# Fitting a helical minibinder to a DUF370 protein

A surface of lysines, arginines and small polar side chains poses an awkward chemical problem: these groups are comfortable in water, and a binder has to compensate for the water it displaces. That was the setting on this DUF370 domain-containing protein from Bacillales, approached with a 93-residue minibinder. All structures and effects on binding were computed by a model, and none was measured.

Target sequence: MYVDVGFSNYVEANKIVTISRPDSSPIRRMAQKAKEEGRYIDLTQGKKTRSVIVSSDQKGTIIIGSAVQTSTIISRLDRARAKYDSASIGEIKTLELIGEGSSEQ

Starting binder: ETYLEIFLRLARRLSGGSRRLLTAFFGDARNLIEDESSTVEDLITFFYDVREALEDELEKAPNEREAEIIREILEILPKLKKEAVEKAEARAQ

Predicted structure:
Amino acid sequence: MYVDVGFSNYVEANKIVTISRPDSSPIRRMAQKAKEEGRYIDLTQGKKTRSVIVSSDQKGTIIIGSAVQTSTIISRLDRARAKYDSASIGEIKTLELIGEGSSEQ
Amino acid sequence: ETYLEIFLRLARRLSGGSRRLLTAFFGDARNLIEDESSTVEDLITFFYDVREALEDELEKAPNEREAEIIREILEILPKLKKEAVEKAEARAQ
């Protein structure tokens, strides 16, 4: 399942580790390190970065800068999972807890 | 009382995930509206997603009391959006 993180750029939902605001010092340092290591993807198309997304797979960790607000990304993720969980008993409440605490995490 | 304050007051009457999500939307809305670099397009896109999320929360509301609160938020949302867009339009001139 894929989530639009701005301008029809999609990230696989299962590979999203964190969704954070860009303003905290740890997130800024992580993003800068990723830029220096060539692991940062800027998907803002020049607009202000409003979220930082950590994506991870077997090949490693990629950091994504998005112009989309963290609350918006979480709601899009919840919607995507709800559509597919209708065929199963999947729960989206765990992601809603993360989404509400995104400014706190 | 501003429409943004009404949004938060109504969101706080919800429970569980709906309250948490809509409180997060309130914070992002406030930041986006107050940010002078925000464009009309930014606001339209953001409020479109807020409306979509509210309709999802309405569909899965656990009882009629919470559904009615979400409907009240949906009623004020266009007014909040209009106010925000007008502010951004004034900045673009």

Each mutant was made from the baseline, meaning the best design up to that point, and compared with it. Edits always refer to the binder.

## Helix 2 and the loop after it

D28H/L32D changed two residues on binder helix 2. Asp28 had packed on target Gln69 and hydrogen-bonded to the side chain and backbone of Ser71, while Leu32 lay against target Arg50. Predicted affinity decreased sharply. No reliable pose emerged, so disruption of the Ser71 hydrogen bonds was only a plausible explanation.

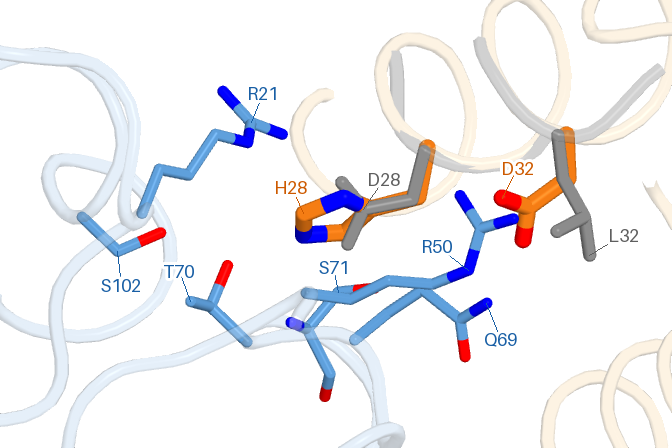
D28H/L32D overlaid on the earlier pose near target Arg50, Gln69 and Ser71, with old side chains gray, new ones orange and target residues blue. Throughout, dashed lines are the polar contacts of just the one model drawn; some don't hold up in repeat predictions, and the text doesn't count them.

S37D/D42E altered loop residue Ser37, which had grazed target Lys48 and Arg50, and Asp42 on helix 3, which had a salt bridge to target Lys47. The pair was predicted to boost binding and became the baseline. Asp37 paired with Lys48, and Glu42 switched to Arg50, which lost its hydrogen bond from binder Ser38. Added charge and longer reach may both have suited this basic patch.

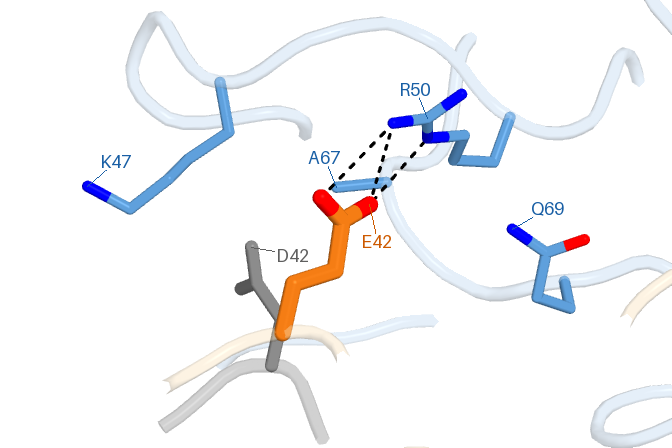
D42E with target Lys47 and Arg50.

D28E/D49E lengthened two acids. In this baseline, Asp28 bridged to target Arg21 and hydrogen-bonded to Thr70 and Ser71; Asp49, on helix 3, touched target Thr72 and bridged to Arg76. The mutant badly underperformed in silico. Glu49 kept its partners, whereas Glu28 kept Arg21 and Gln69 but lost the hydrogen bonds, suggesting that the extra methylene misplaced its carboxylate.

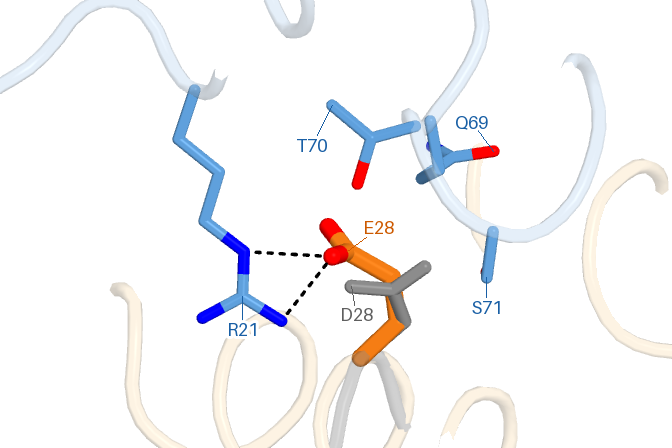
D28E near target Arg21, Gln69, Thr70 and Ser71, with the old binder overlaid on the new pose.

## Where helices 2 and 3 meet the target

L32Y/F46K replaced Leu32, now only brushing target Arg50 and Gln69, and Phe46, which rested on Gln69. The predicted effect was strongly negative, and the model could not place the binder with confidence. A lysine near a basic surface could have been repelled, though the bulky tyrosine was also suspect.

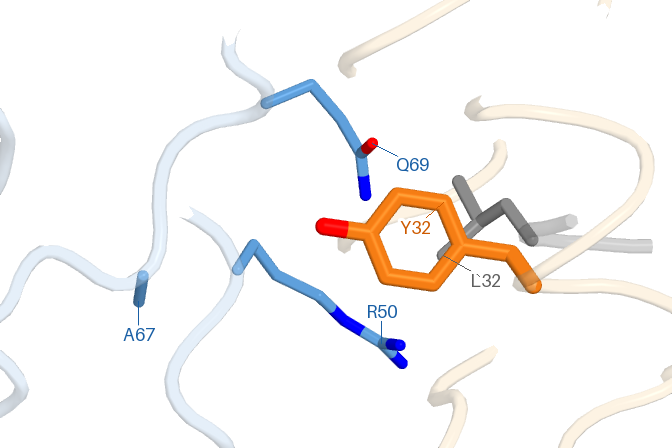
L32Y overlaid on the earlier pose, near target Arg50, Ala67 and Gln69.

N31I/A53E changed two marginal contacts: Asn31 on helix 2 by target Arg21, and Ala53 on helix 3 by target Ser75 and Arg79. It was predicted to diminish binding greatly. Ile31 packed on Arg21, and Glu53 touched Ser75 and bridged to Arg79, while binder Phe25 left target Thr72. These mostly attractive contacts did not explain the result.

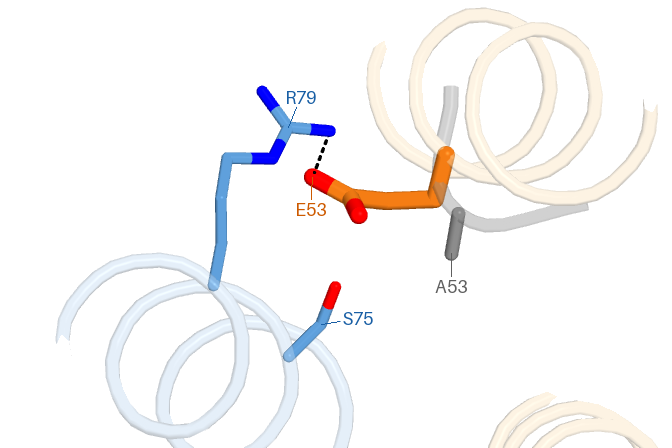
A53E with target Ser75 and Arg79.

L10Y/F25M/D49E involved Leu10 on helix 1, without lasting target contact; Phe25 on helix 2, lying across target Ser71, Thr72 and Ser75; and Asp49, by Thr72 and Arg76. Predicted affinity was essentially unchanged, so the baseline stayed. Tyr10 remained uninvolved, Met25 touched only Ser71, and Glu49 kept its partners. The ring at 25 seemed dispensable, and the tolerance of Glu49 here pointed to D28E as the larger problem in D28E/D49E.

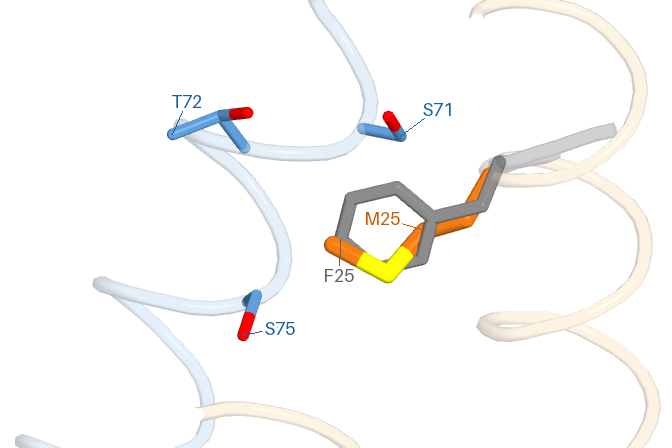
F25M with target Ser71, Thr72 and Ser75.

N31E/T39D/V40A edited Asn31, at the fringe of target Arg21, plus Thr39 in the loop and Val40 on helix 3, neither in steady contact. This mutant outperformed the baseline in silico and replaced it. Glu31 bridged to Arg21, and both Asp39 and the unedited binder Glu41 paired with target Lys47. Ala40 made no lasting contact. Charge pairing was the likely benefit, although no edit was tested alone.

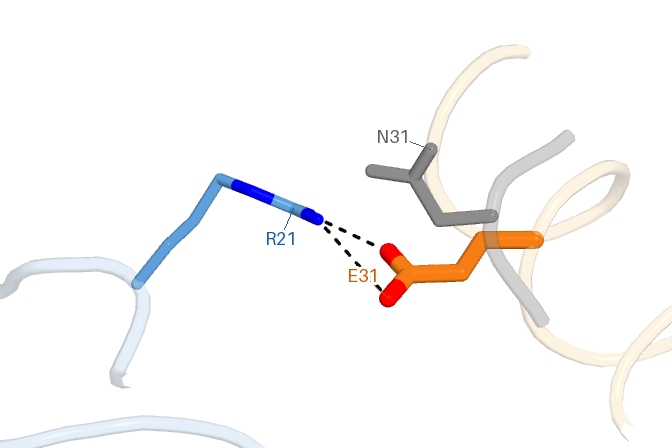
N31E with target Arg21.

## Helix 3 and the target's basic residues

E42D/A53L shortened the acid paired with target Arg50 and enlarged the alanine near Ser75 and Arg79. Predicted affinity decreased steeply. The pose shifted, Asp42 returned to target Lys47, and binder Glu41 lost that partner. Leu53 hardly reached Ser75. Giving up the Arg50 bridge and adding bulk at 53 could each have contributed.

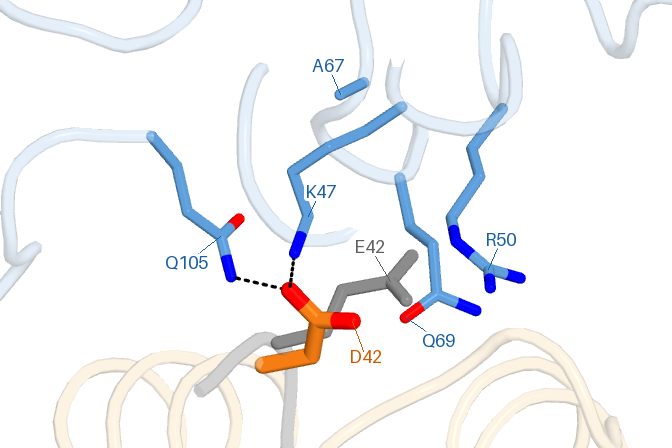
E42D with target Lys47 and Arg50.

E52R/A53V changed neighbors on helix 3, with Glu52 then just skimming target Arg79 and Ala53 close to Ser75 and Arg79. A large negative effect was predicted. Arg52 put a positive charge beside Arg79, making repulsion a reasonable inference. Val53 added size with little contact to show for it.

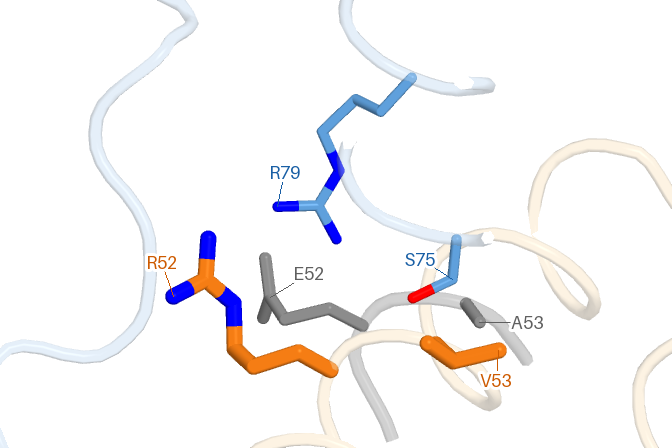
E52R/A53V with target Ser75 and Arg79.

D37N/E52Q neutralized Asp37, which bridged to target Lys48, and Glu52, at the edge of Arg79. It performed about like the baseline in silico and was not kept. Asn37 lost the bridge, and Gln52 stayed marginal. Neither charge appeared essential in this background.

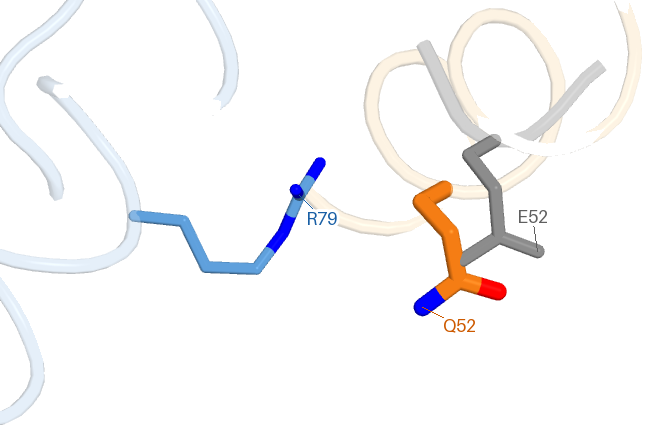
E52Q with target Arg79.

## Along the target helix from Thr70 to Ala82

D28E/D49M revisited Asp28, engaged with target Arg21, Gln69 and Ser71, and Asp49, engaged with Thr72 and Arg76. It was predicted to diminish binding severely. No dependable complex was modelled, but an overlong acid at 28 and an uncharged residue facing Arg76 were both credible causes.

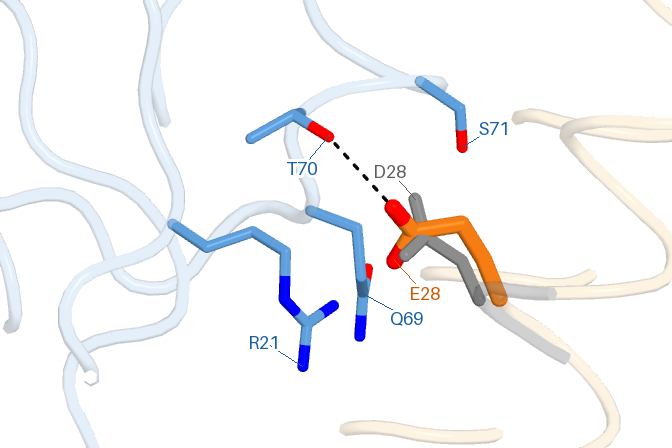
D28E with target Arg21, Gln69, Thr70 and Ser71.

A24L/F25H changed Ala24 on helix 2, barely within reach of target Ser71, and Phe25, packed on Ser71 and Ser75. The predicted effect was neutral, leaving the baseline in place. Leu24 merely brushed Ser71 and Ile74, while His25 hydrogen-bonded to both serines. Polar contacts apparently could substitute for the phenyl ring against these hydroxyls.

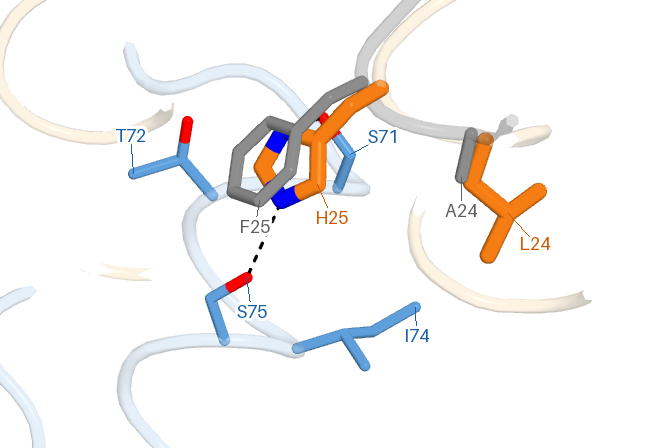
A24L/F25H with target Ser71, Thr72, Ile74 and Ser75.

F25Q/D56Q replaced that same Phe25 and also Asp56 on helix 3, a salt-bridge partner of target Arg79. Predicted affinity increased, and both edits were carried forward. Gln25 touched the serines only lightly. Gln56 packed on Arg79 and hydrogen-bonded to the backbone of target Asp78, and binder Asp49 now bridged to Arg79 as well as Arg76, though Asp37 lost Lys48. A neutral amide, which can donate hydrogen bonds, may have suited a spot with both an acid and a base nearby.

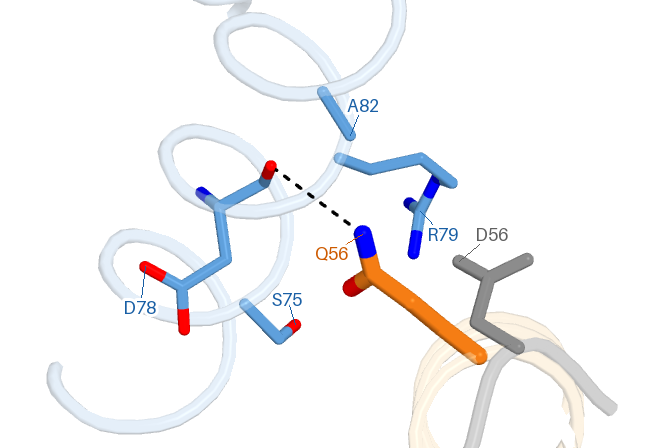
D56Q with target Asp78, Arg79 and Ala82.

F46L/A53I/Q56W altered Phe46 on target Gln69, Ala53 near Ser75 and Arg79, and Gln56 at Asp78 and Arg79. It underperformed in silico by a wide margin. Ile53 packed on target Thr72 and Ser75, and Trp56 covered Arg79 and Ala82 while hydrogen-bonding to Asp78. However, Leu46 largely left Gln69, and binder Asp49 lost Arg79. The added bulk may have disturbed a better polar fit.

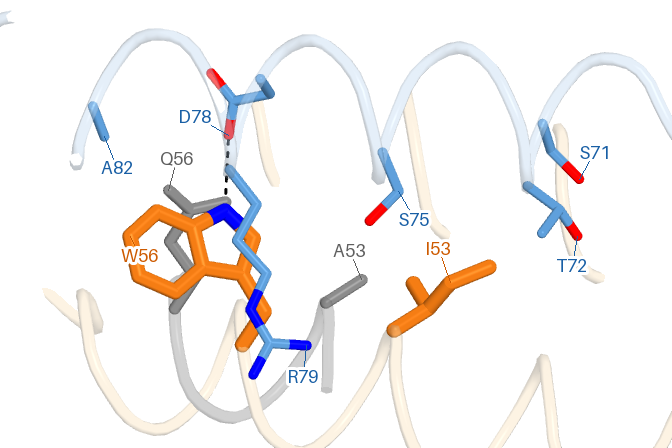
A53I/Q56W with target Thr72, Ser75, Asp78, Arg79 and Ala82.

## The acids of helix 3 and their neighbors

E42D/D49E exchanged the lengths of two acids: Glu42 had packed on target Lys47 and bridged to Arg50, and Asp49 had touched Thr72 and bridged to Arg76 and Arg79. The predicted effect was negative. Glu49 kept its partners, but Asp42 again paired with Lys47 instead of Arg50, and binder Gln56 lost its backbone hydrogen bond. Although binder Glu31 picked up Arg50, the longer acid again seemed preferable at 42.

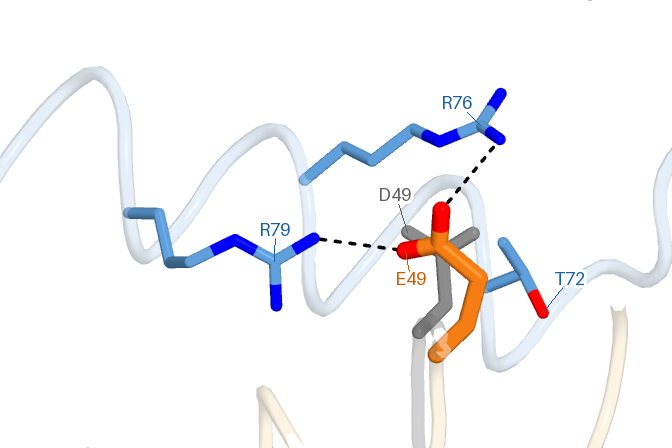
D49E with target Thr72, Arg76 and Arg79.

D37T/D49T removed the charges of Asp37, now only loosely near target Lys48 and Arg50, and Asp49, the partner of Arg76 and Arg79. Predicted affinity decreased drastically, with no trustworthy pose. Since D37N had been tolerated earlier, the edit at 49 was the likelier cause.

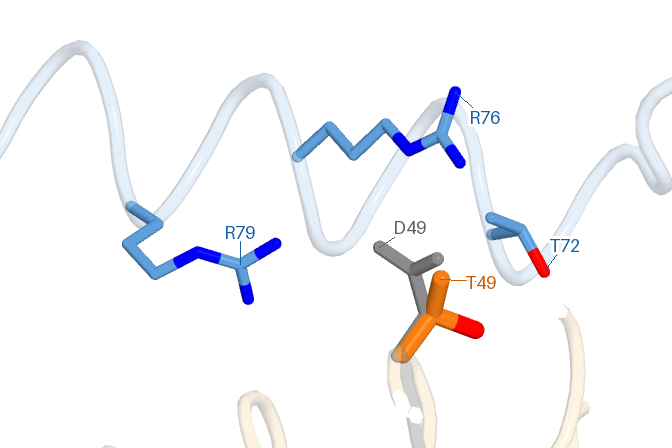
D49T overlaid on the earlier pose, near target Thr72, Arg76 and Arg79.

L32N/D49G changed Leu32, lightly touching target Arg50 and Gln69, and again the arginine-paired Asp49. The pair was predicted to diminish binding. Asn32 stayed peripheral, Gly49 could form no salt bridge, and binder Glu42 lost Arg50. Binder Glu52 took over target Arg76, which may have cushioned the loss.

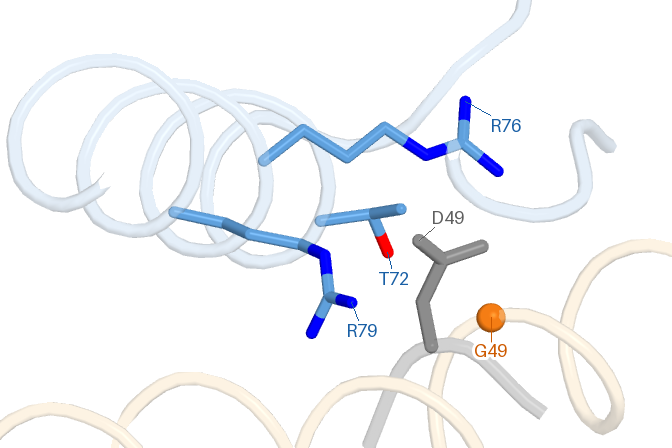
D49G with target Thr72, Arg76 and Arg79.

## The two ends of the target helix

D28Y/L32F put aromatics in place of Asp28, the partner of target Arg21, Gln69 and Ser71, and Leu32, beside Arg50 and Gln69. The predicted effect was heavily negative, and the binding mode became uncertain. Tyrosine could not supply the compact carboxylate, and the rings may also have crowded the site.

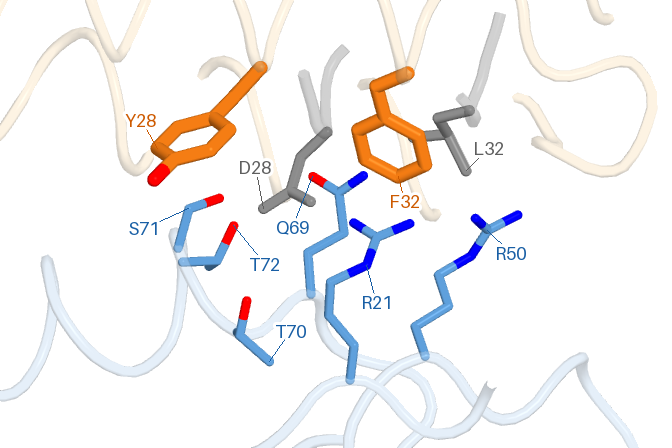
D28Y/L32F overlaid on the earlier pose, near target Arg21, Arg50, Gln69 and Ser71.

Q25T/Q56N shortened Gln25, near target Ser71 and Ser75, and Gln56, which lay on Arg79 and reached the Asp78 backbone. It underperformed the baseline in silico. Thr25 just grazed Ser71. Asn56 hydrogen-bonded to Arg79 instead of Asp78, and binder Asp49 lost its Arg79 bridge. Glutamine's reach probably mattered at 56, though Thr25 might have shared the cost.

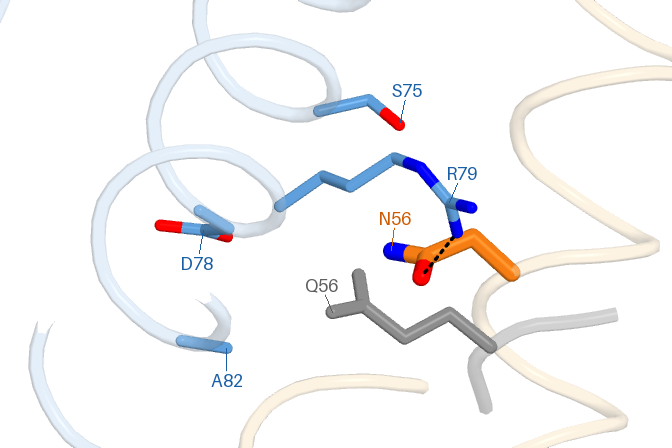
Q56N with target Ser75, Asp78, Arg79 and Ala82.

## What this target asks of a binder

The best design combined S37D/D42E, N31E/T39D/V40A and F25Q/D56Q. Its interface was modelled confidently, and its predicted affinity was far above that of the start.

Final binder: ETYLEIFLRLARRLSGGSRRLLTAQFGDARELIEDEDSDAEELITFFYDVREALEQELEKAPNEREAEIIREILEILPKLKKEAVEKAEARAQ

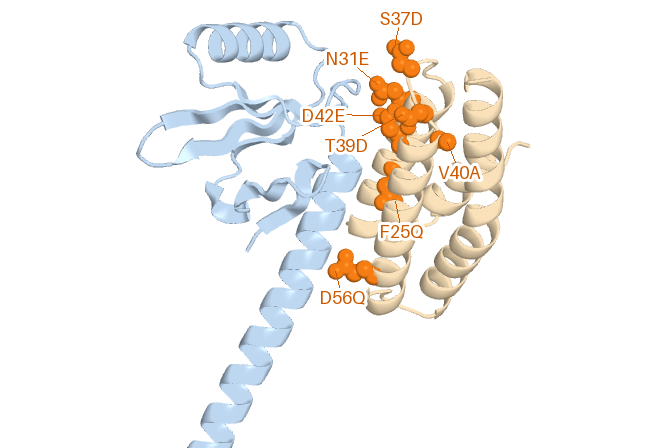
The final complex, with the target pale blue, the binder pale orange and side chains changed from the start as orange spheres.

The predictions favored a largely acidic binder face with well-matched side-chain lengths. Binder Asp28 supplied a short carboxylate for target Ser71 and Arg21, and every mutant replacing it fared far worse. Position 49 favored an acid facing target Arg76 and Arg79, with glutamate tolerated in one background. At 42, glutamate reached target Arg50 where aspartate did not.

Around these, binder Glu31 paired with target Arg21, Asp35 with Lys48 and Arg50, and Asp39 and Glu41 with Lys47. Phe46 packed on target Gln69, and Gln56 offered a long neutral amide to the Asp78 backbone. Position 25 accepted several kinds of side chain, and the charges at 37 and 52 looked optional.

The predictions argued against positive charge at 46 or 52, anything larger than alanine at 53, and replacing Leu32. Because edits always came in groups, these warnings applied most firmly to the combinations tried.